Mutating a minibinder against an ASCH domain-containing protein

The target is an ASCH domain-containing protein from Pseudomonadota: MNRRKRLTFWGADENDDSLPRAVMDGRKTVTADTVADYYKSYGEYGDGGYAPGDIIEVYDLKQRLRCIIRATEVHTIEFGNIPEEVWRGETFSSAEEFRECHIRCMPHLDLHDHFELVTLHFELVEVIARDFAR

The starting binder is: DEILKFVLKQVKKLLKKLKLKVSDFILYKKDGPYRVKRDGNYLIITMRIIVEGRKFLVTVEVYVDKNGKITIKKIKLTKVNPV

The predicted pose of the binder on its target:
Amino acid sequence: MNRRKRLTFWGADENDDSLPRAVMDGRKTVTADTVADYYKSYGEYGDGGYAPGDIIEVYDLKQRLRCIIRATEVHTIEFGNIPEEVWRGETFSSAEEFRECHIRCMPHLDLHDHFELVTLHFELVEVIARDFAR
Amino acid sequence: DEILKFVLKQVKKLLKKLKLKVSDFILYKKDGPYRVKRDGNYLIITMRIIVEGRKFLVTVEVYVDKNGKITIKKIKLTKVNPV
């Protein structure tokens, strides 16, 4: 029996839910991570190693459940060769924009052209909370 | 702040149990180092941390009795994806 997995997206501040909103709007269909971080699980504190078919709960930084997604495909790519589907699915306008963002987000890493990333491709299953009153 | 020092000590103990290198601990400061919400005798402390380059959201429930005694009721750590 497969438990539902959890995925929380980062933001500029705790009120920045732009990534969950992009998922709910159908604009974000891909997320990328390093191989090591993608497969790293912390038990009750965090999931990793999402596989095709997994049902994933998406949370914002206020720990609110925003939507449900289903993992469709998982690929390994090189940082120097970002497929169009990947950078479009992360709402960028080019491979260069994708790379610049990831360099800023992962300053502890030397993201050279052969650095491997894992891409999780997903589809929206259900919107739980698009907006909140108050 | 005495409460924050105690909370951070307990968070670091949890990180050690998870085999994370606490010497690389960074408290993320862009929106302030932490947020505190009071709920009766409870304080809900939320912070964002980076350990070994990995991002986590931390929520701590703290009970403060009328004598000022501090008890940690719950620590929730959440792995966060950068993009």
């Amino acid at each position: 029996m497969n438990r539902r997995k959890r995925l929380t997206f980062w933001g500029a501040d705790e009120n920045d839910d732009s990534l969950p909103r992009a998922v709910m709007d159908g604009r974000k269909t891909v997320t990328a991570d390093t191989v090591a971080d993608y497969y790293k699980s912390y038990g009750e504190y965090g999931d990793g190693g999402y596989a095709p078919g997994d049902i994933i709960e998406v949370y914002d930084l206020k720990q609110r459940l925003r939507c449900i997604i289903r993992a469709t495909e998982v690929h390994t790519i090189e940082f120097g060769n970002i497929p169009e589907e990947v950078w479009r699915g992360e709402t960028f306008s080019s491979a260069e924009e994708f790379r610049e963002c990831h360099i800023r987000c992962m300053p502890h890493l030397d993201l050279h052209d052969h650095f491997e990333l894992v891409t999780l491709h997903f589809e929206l299953v259900e919107v739980i909370a698009r907006d909140f009153a108050r | 702040d005495e409460i924050l020092k105690f909370v951070l000590k307990q968070v670091k103990k949890l990180l050690k149990k998870l085999k994370l290198k606490v010497s690389d601990f960074i408290l993320y400061k862009k929106d302030g180092p932490y947020r505190v919400k009071r709920d009766g005798n409870y304080l809900i402390i939320t912070m964002r941390i980076i350990v070994e380059g990995r991002k986590f959201l931390v929520t701590v429930e703290v009970y403060v009795d009328k004598n000022g005694k501090i008890t940690i009721k719950k620590i929730k750590l959440t792995k966060v994806n950068p993009v």

All structures and binding effects described here are computed predictions, not measurements.

Problem: Can the binder's Lys30Asp and Arg48Ser mutant out-bind the starting design?

Solution: No, it is predicted to fall short. Binder Arg48 lies against target Trp10, Asp13 and Leu61 and hydrogen-bonds to the backbone of Gly11 and Ala12. The much shorter serine keeps only Trp10. Binder Lys30 hardly reaches the target, so losing the arginine is the likelier cause.

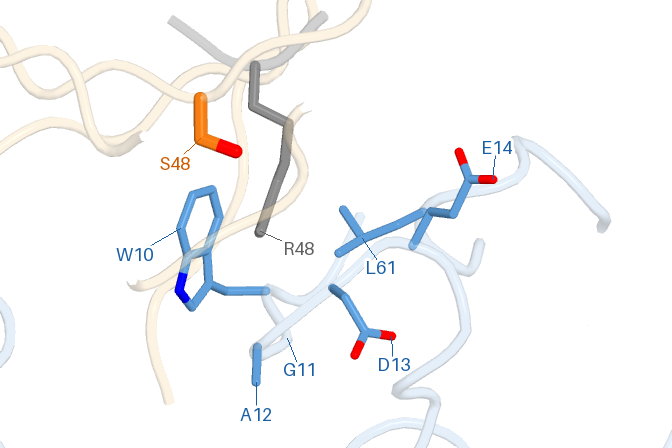
Arg48Ser, with the old side chain gray, the new one orange, and target residues including Trp10 and Gly11 blue. Here and below, any dashes link polar atoms that lie close in one sampled model; the text follows the consensus of the predictions, so the two can differ.

Problem: Do Arg48Thr and Phe56Leu make this a weaker binder?

Solution: Yes, far weaker, by prediction. The mutations remove the binder's hydrogen-bonding arginine and the ring that meets target Tyr42. The mutant cannot be placed reliably, so its new contacts are unknown.

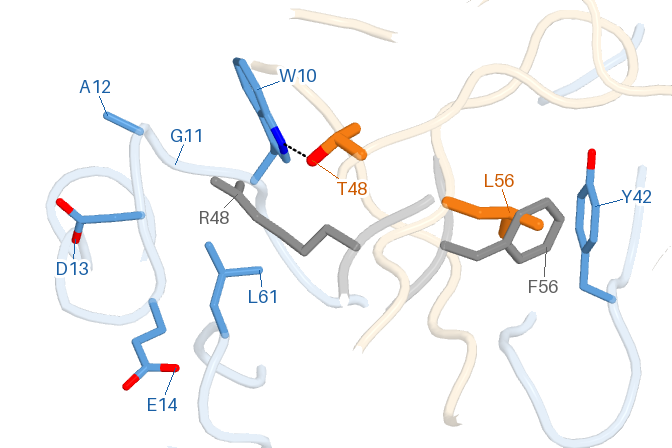
Arg48Thr and Phe56Leu with target Trp10, Gly11 and Tyr42.

Problem: If we make Arg54Tyr and Asn81Ile, do we lose affinity?

Solution: Yes, predicted affinity falls. Binder Tyr54 still touches target Asp37 but lacks arginine's salt bridge to it and hydrogen bond to target Tyr42. Binder Ile81 keeps the asparagine's contacts, which points toward position 54.

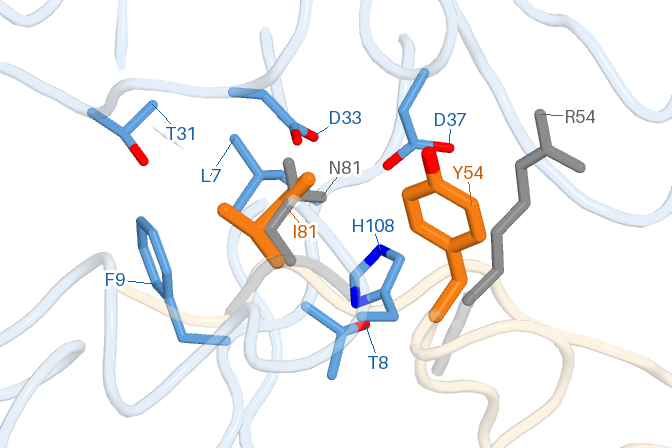
Asn81Ile and Arg54Tyr with target Leu7, Phe9 and Asp37.

Problem: Following Arg48Tyr and Val83Leu, how does the binder compare with the best design so far?

Solution: It is predicted to bind far worse. Binder Leu83 touches target Phe92, Cys101 and Cys105 as well as His102, but binder Tyr48 gives up target Ala12, Asp13 and Leu61. A neutral ring seems a poor substitute for arginine beside this acidic target loop.

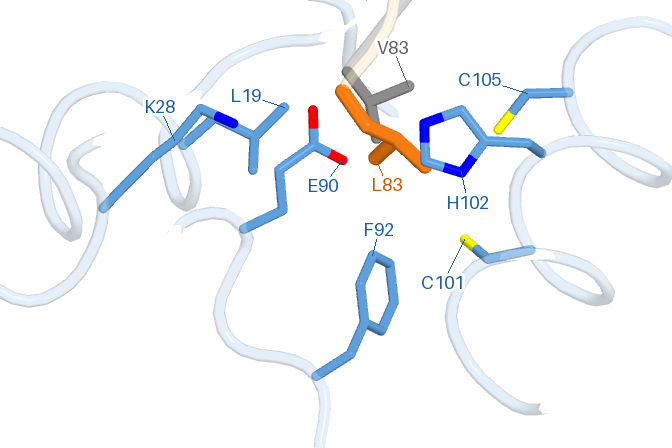
Val83Leu with target Phe92, Cys101, His102 and Cys105.

Problem: Can the Leu57Thr, Thr59Tyr, Leu77Asp and Lys79Asp mutant out-bind the best design so far?

Solution: No, it falls far short in the prediction, with no dependable bound structure. Beforehand, binder Leu57 and Thr59 meet target Gln63, binder Leu77 rests on target Tyr45, and binder Lys79 hydrogen-bonds to the target backbone at Asp37, Lys40 and Asp47. New negative charges may be unwelcome near these aspartates.

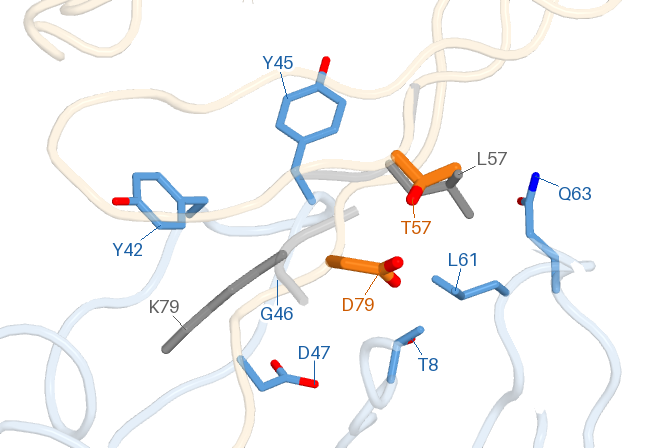
Lys79Asp and Leu57Thr laid onto the earlier design's pose, with target Tyr45, Asp47 and Gln63.

Problem: Do Lys55Asn and Lys79Gln weaken binding?

Solution: Yes, predicted binding is far weaker, and the mutant's placement is uncertain. Binder Lys55 lies along target Trp10 and hydrogen-bonds to the backbone of Cys105. Shorter, neutral amides may miss the backbone groups that both lysines reach.

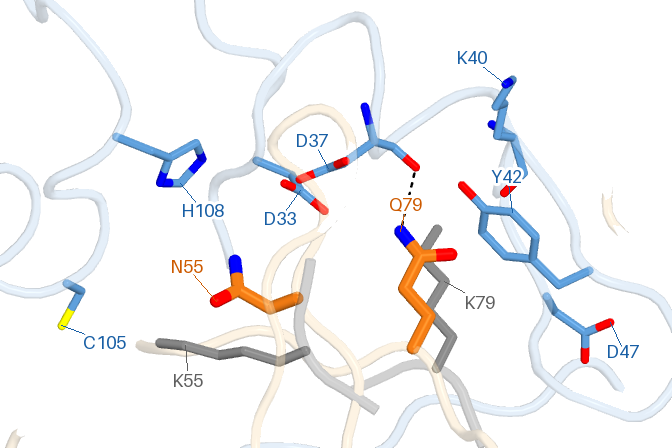
Lys79Gln and Lys55Asn with target Asp37, Tyr42 and Cys105.

Problem: If we make Thr78Glu and Asn81Phe, do we lose affinity?

Solution: No, we are predicted to gain it. Binder Thr78 only grazes the target, whereas glutamate forms a salt bridge with target Arg6 and a hydrogen bond to Thr8. Binder Phe81 keeps the backbone hydrogen bonds to target Thr8 and Trp10, and its ring extends the packing from Leu7 and Phe9 to Thr31, Asp33 and Tyr50. Either the charge pairing or the fuller packing could help, and both mutations are carried forward.

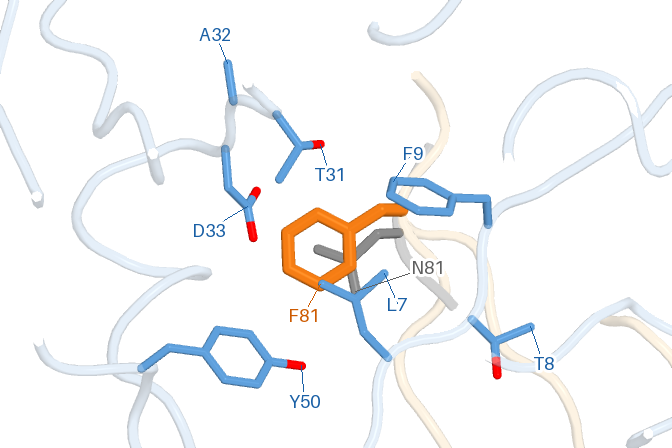
Asn81Phe with target Leu7, Phe9, Thr31, Asp33 and Tyr50.

Problem: Following Ile26Thr, Tyr28Asp, Lys55Arg and Pro82Ile, how does binding compare with the best design so far?

Solution: It is predicted to be worse. Binder positions 55 and 82 keep their contacts, and 26 has no lasting ones. Binder Asp28 still touches target Trp10 but loses tyrosine's broad ring and its hydrogen bond to the target's Ala12 backbone, a plausible cost.

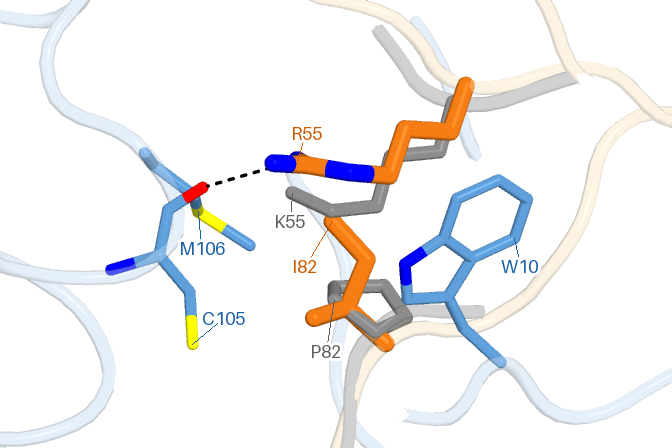
Pro82Ile and Lys55Arg with target Trp10, Cys105 and Met106.

Problem: Can the Lys55Arg and Val80Leu mutant out-bind the best design so far?

Solution: No, the prediction is a tie. Binder Arg55 preserves lysine's charge and its contacts with target Trp10 and Cys105, while binder Leu80 trades target Phe9 for Leu61. Both look like even exchanges, and neither is kept.

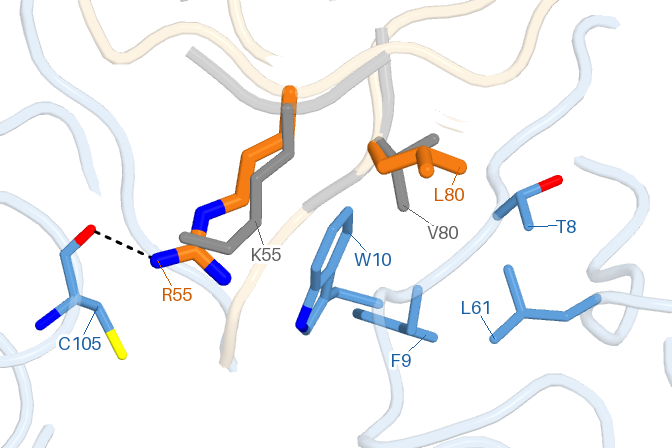
Val80Leu and Lys55Arg with target Phe9, Trp10, Leu61 and Cys105.

Problem: Do Lys30Met, Lys79Phe, Phe81Leu and Val83Ile make this a weaker binder?

Solution: Yes, it is predicted to be far weaker. In the best design so far, binder Lys79 forms a salt bridge with target Asp33, which phenylalanine cannot do. Losing the binder's Phe81 ring may add to the cost, but there is no trustworthy mutant structure to check.

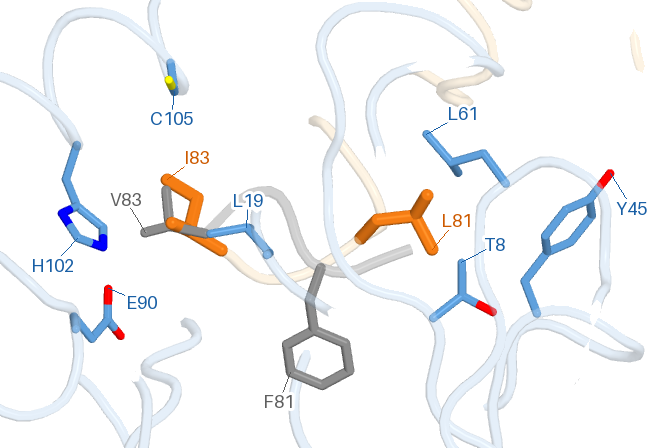
Val83Ile and Phe81Leu with target Thr8, His102 and Cys105.

Problem: If we make Leu77Val and Val80Leu, do we lose affinity?

Solution: No, predicted affinity stays about level. Binder Val77 touches target Tyr42 as leucine does, and binder Leu80 again swaps target Phe9 for Leu61. These sites seem to tolerate small changes in hydrophobic size. The best design so far stands.

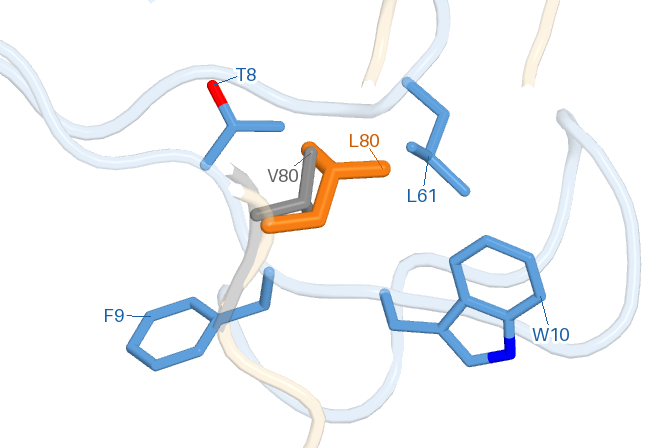
Val80Leu with target Thr8, Phe9, Trp10 and Leu61.

Problem: Following Tyr28Met, Leu57Tyr, Lys76Glu and Phe81Thr, how does the binder compare with the best design so far?

Solution: It is expected to bind far worse. Binder Thr81 no longer reaches target Thr31, Asp33 or Tyr50. Binder Met28 loses the hydrogen bond to target Ala12, binder Glu76 lets go of target Tyr45, and binder Tyr57 shifts from target Gln63 to Leu61. No single loss can be assigned the blame.

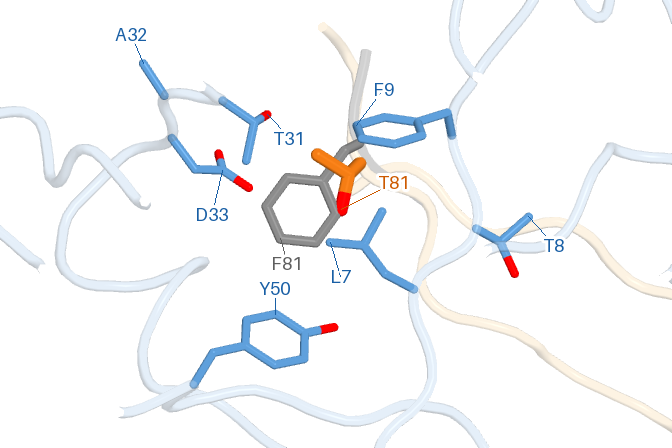
Phe81Thr with target Phe9, Thr31, Asp33 and Tyr50.

Problem: Can the Tyr28Ile, Arg48Met, Arg54Glu and Lys79Arg mutant out-bind the best design so far?

Solution: No, it is predicted to fall far short. Binder Arg79 forms salt bridges with target Asp33 and Asp37, but binder Glu54 puts a negative charge beside those same acids, probably repelling them. Binder Ile28 and Met48 also lose hydrogen bonds to the target backbone.

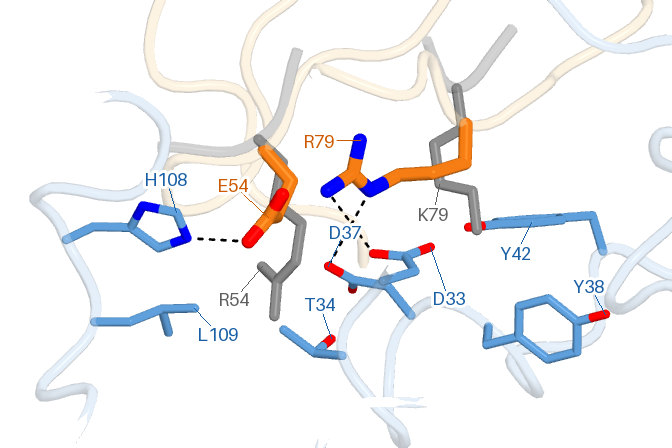
Lys79Arg and Arg54Glu with target Asp33, Asp37 and His108.

Problem: Do Arg54Phe and Glu78Thr weaken binding?

Solution: Yes, computed binding is far weaker. Each mutation removes a salt bridge, from binder position 54 to target Asp37 and from binder position 78 to target Arg6. The binder still has Phe81, so that ring apparently cannot make up for the missing charge pairs.

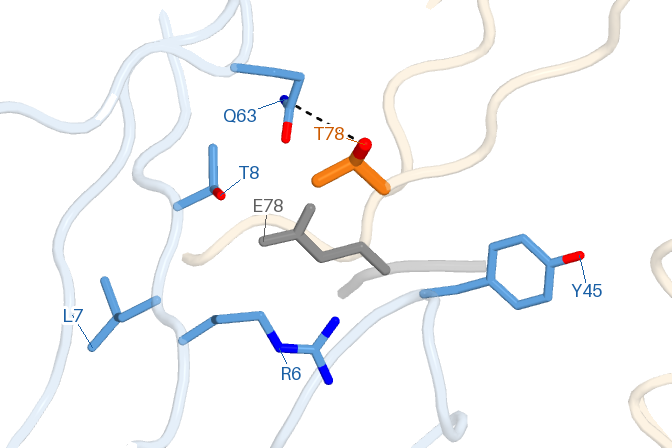
Glu78Thr with target Arg6, Thr8 and Tyr45.

Problem: If we make Val22Ser, Arg48Gln, Val80Pro and Phe81Asn, do we lose affinity?

Solution: Yes, predicted affinity falls steeply. Binder Gln48 retains only target Trp10, and binder Asn81 hydrogen-bonds to target Thr31 but lacks the ring's wider packing. These are the likelier causes, since binder Pro80 keeps valine's contacts and position 22 makes no stable contact.

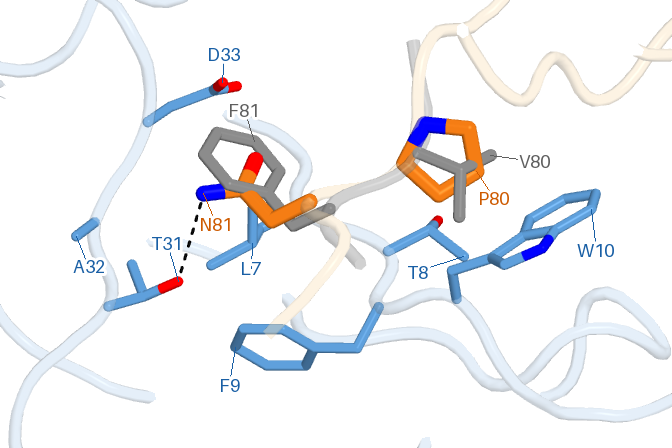
Phe81Asn and Val80Pro with target Thr8, Phe9, Trp10 and Thr31.

Problem: Following Arg35Pro, Glu78Arg, Lys79Arg and Phe81Ile, how does binding compare with the best design so far?

Solution: Modelled binding is worse. Binder Pro35 loses a salt bridge to target Glu14, binder Arg78 faces the like charge of target Arg6, and binder Ile81 covers less of the target than phenylalanine. Binder Arg79 keeps the bridge to target Asp33, making it the least likely culprit.

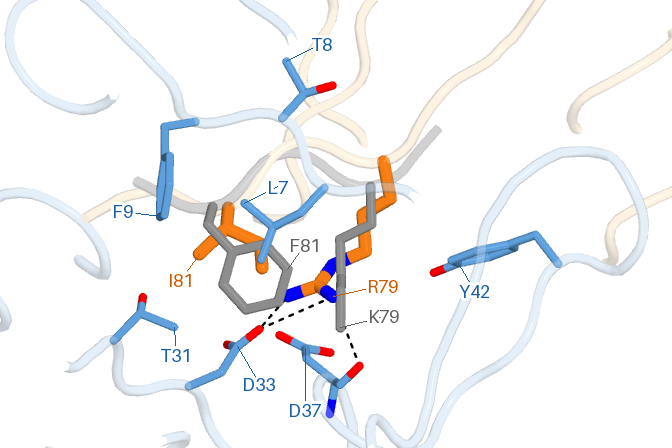
Phe81Ile and Lys79Arg with target Leu7, Phe9, Asp33 and Asp37.

Problem: Can the Arg48Leu and Gly53Tyr mutant out-bind the best design so far?

Solution: No, its predicted binding is far poorer. Binder Tyr53 settles against target His108, but binder Leu48 holds only target Trp10, and binder Asp31 loses contacts with target Asp13 and Glu14. This suggests that the arginine also steadies neighbouring contacts with the target loop.

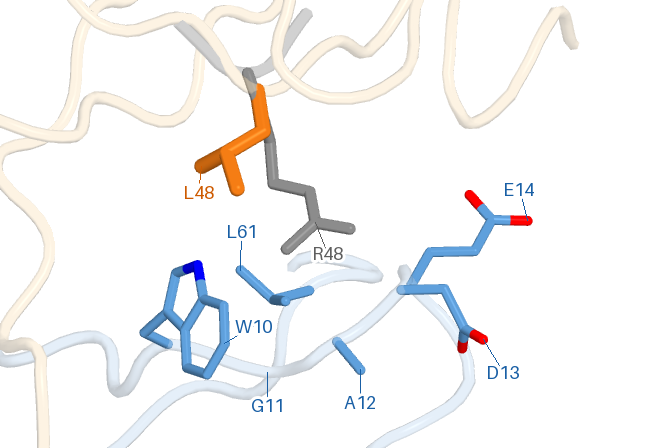
Arg48Leu with target Trp10, Gly11, Asp13 and Glu14.

Problem: Do Asp1Ser, Glu78Asp, Val80Leu and Pro82Ile make this a weaker binder?

Solution: No, it is predicted to be a stronger one, and all four mutations are kept. Binder Asp78 retains only the salt bridge to target Arg6, binder Leu80 reaches target Leu61 in place of Phe9, and binder Ile82 touches target Cys105 as proline does. Binder position 1 has no lasting contact. Leu80 has appeared in ties and Ile82 in a loss, and the contacts do not clearly explain the gain.

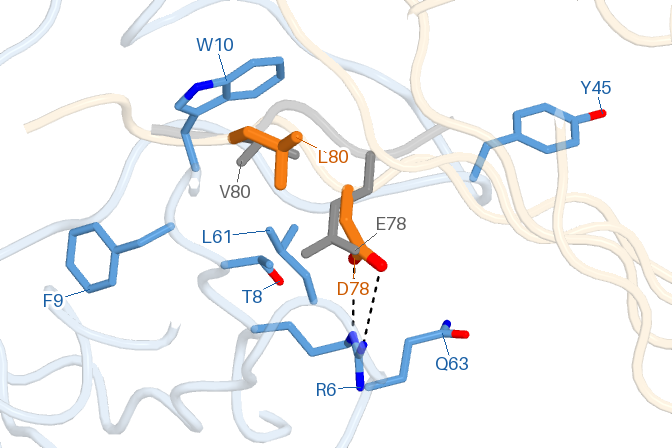
Val80Leu and Glu78Asp with target Arg6, Thr8, Trp10 and Leu61.

This last mutant is the best overall and is predicted to bind far better than the start. It carries Asp1Ser, Thr78Asp, Val80Leu, Asn81Phe and Pro82Ile: SEILKFVLKQVKKLLKKLKLKVSDFILYKKDGPYRVKRDGNYLIITMRIIVEGRKFLVTVEVYVDKNGKITIKKIKLDKLFIV

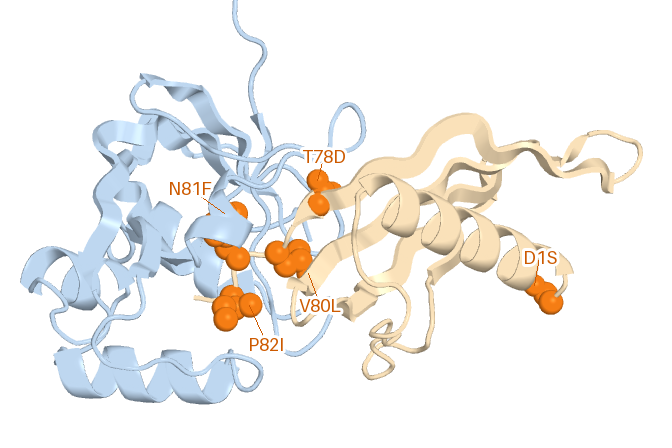
The final complex, with the target pale blue, the binder pale orange, and side chains that differ from the start as orange spheres.

The predictions favor a binder whose C-terminal stretch pairs its backbone with target Thr8 and Trp10. Along that stretch, they favor an acid at 78 facing target Arg6, lysine at 79 facing target Asp33, and phenylalanine at 81 among target Leu7, Phe9 and Tyr50. Aliphatic side chains suit binder positions 77, 80 and 82. Elsewhere, they favor binder Arg48 and Tyr28 against the target's Trp10 loop, and binder Arg54 beside target Asp37.

The changes to avoid are replacing binder Arg48, shrinking its Phe81 ring, and removing or reversing its charges at 54, 78 and 79, since every mutant that does so is predicted to bind worse. Because the mutations always come in groups, each of these preferences remains an inference.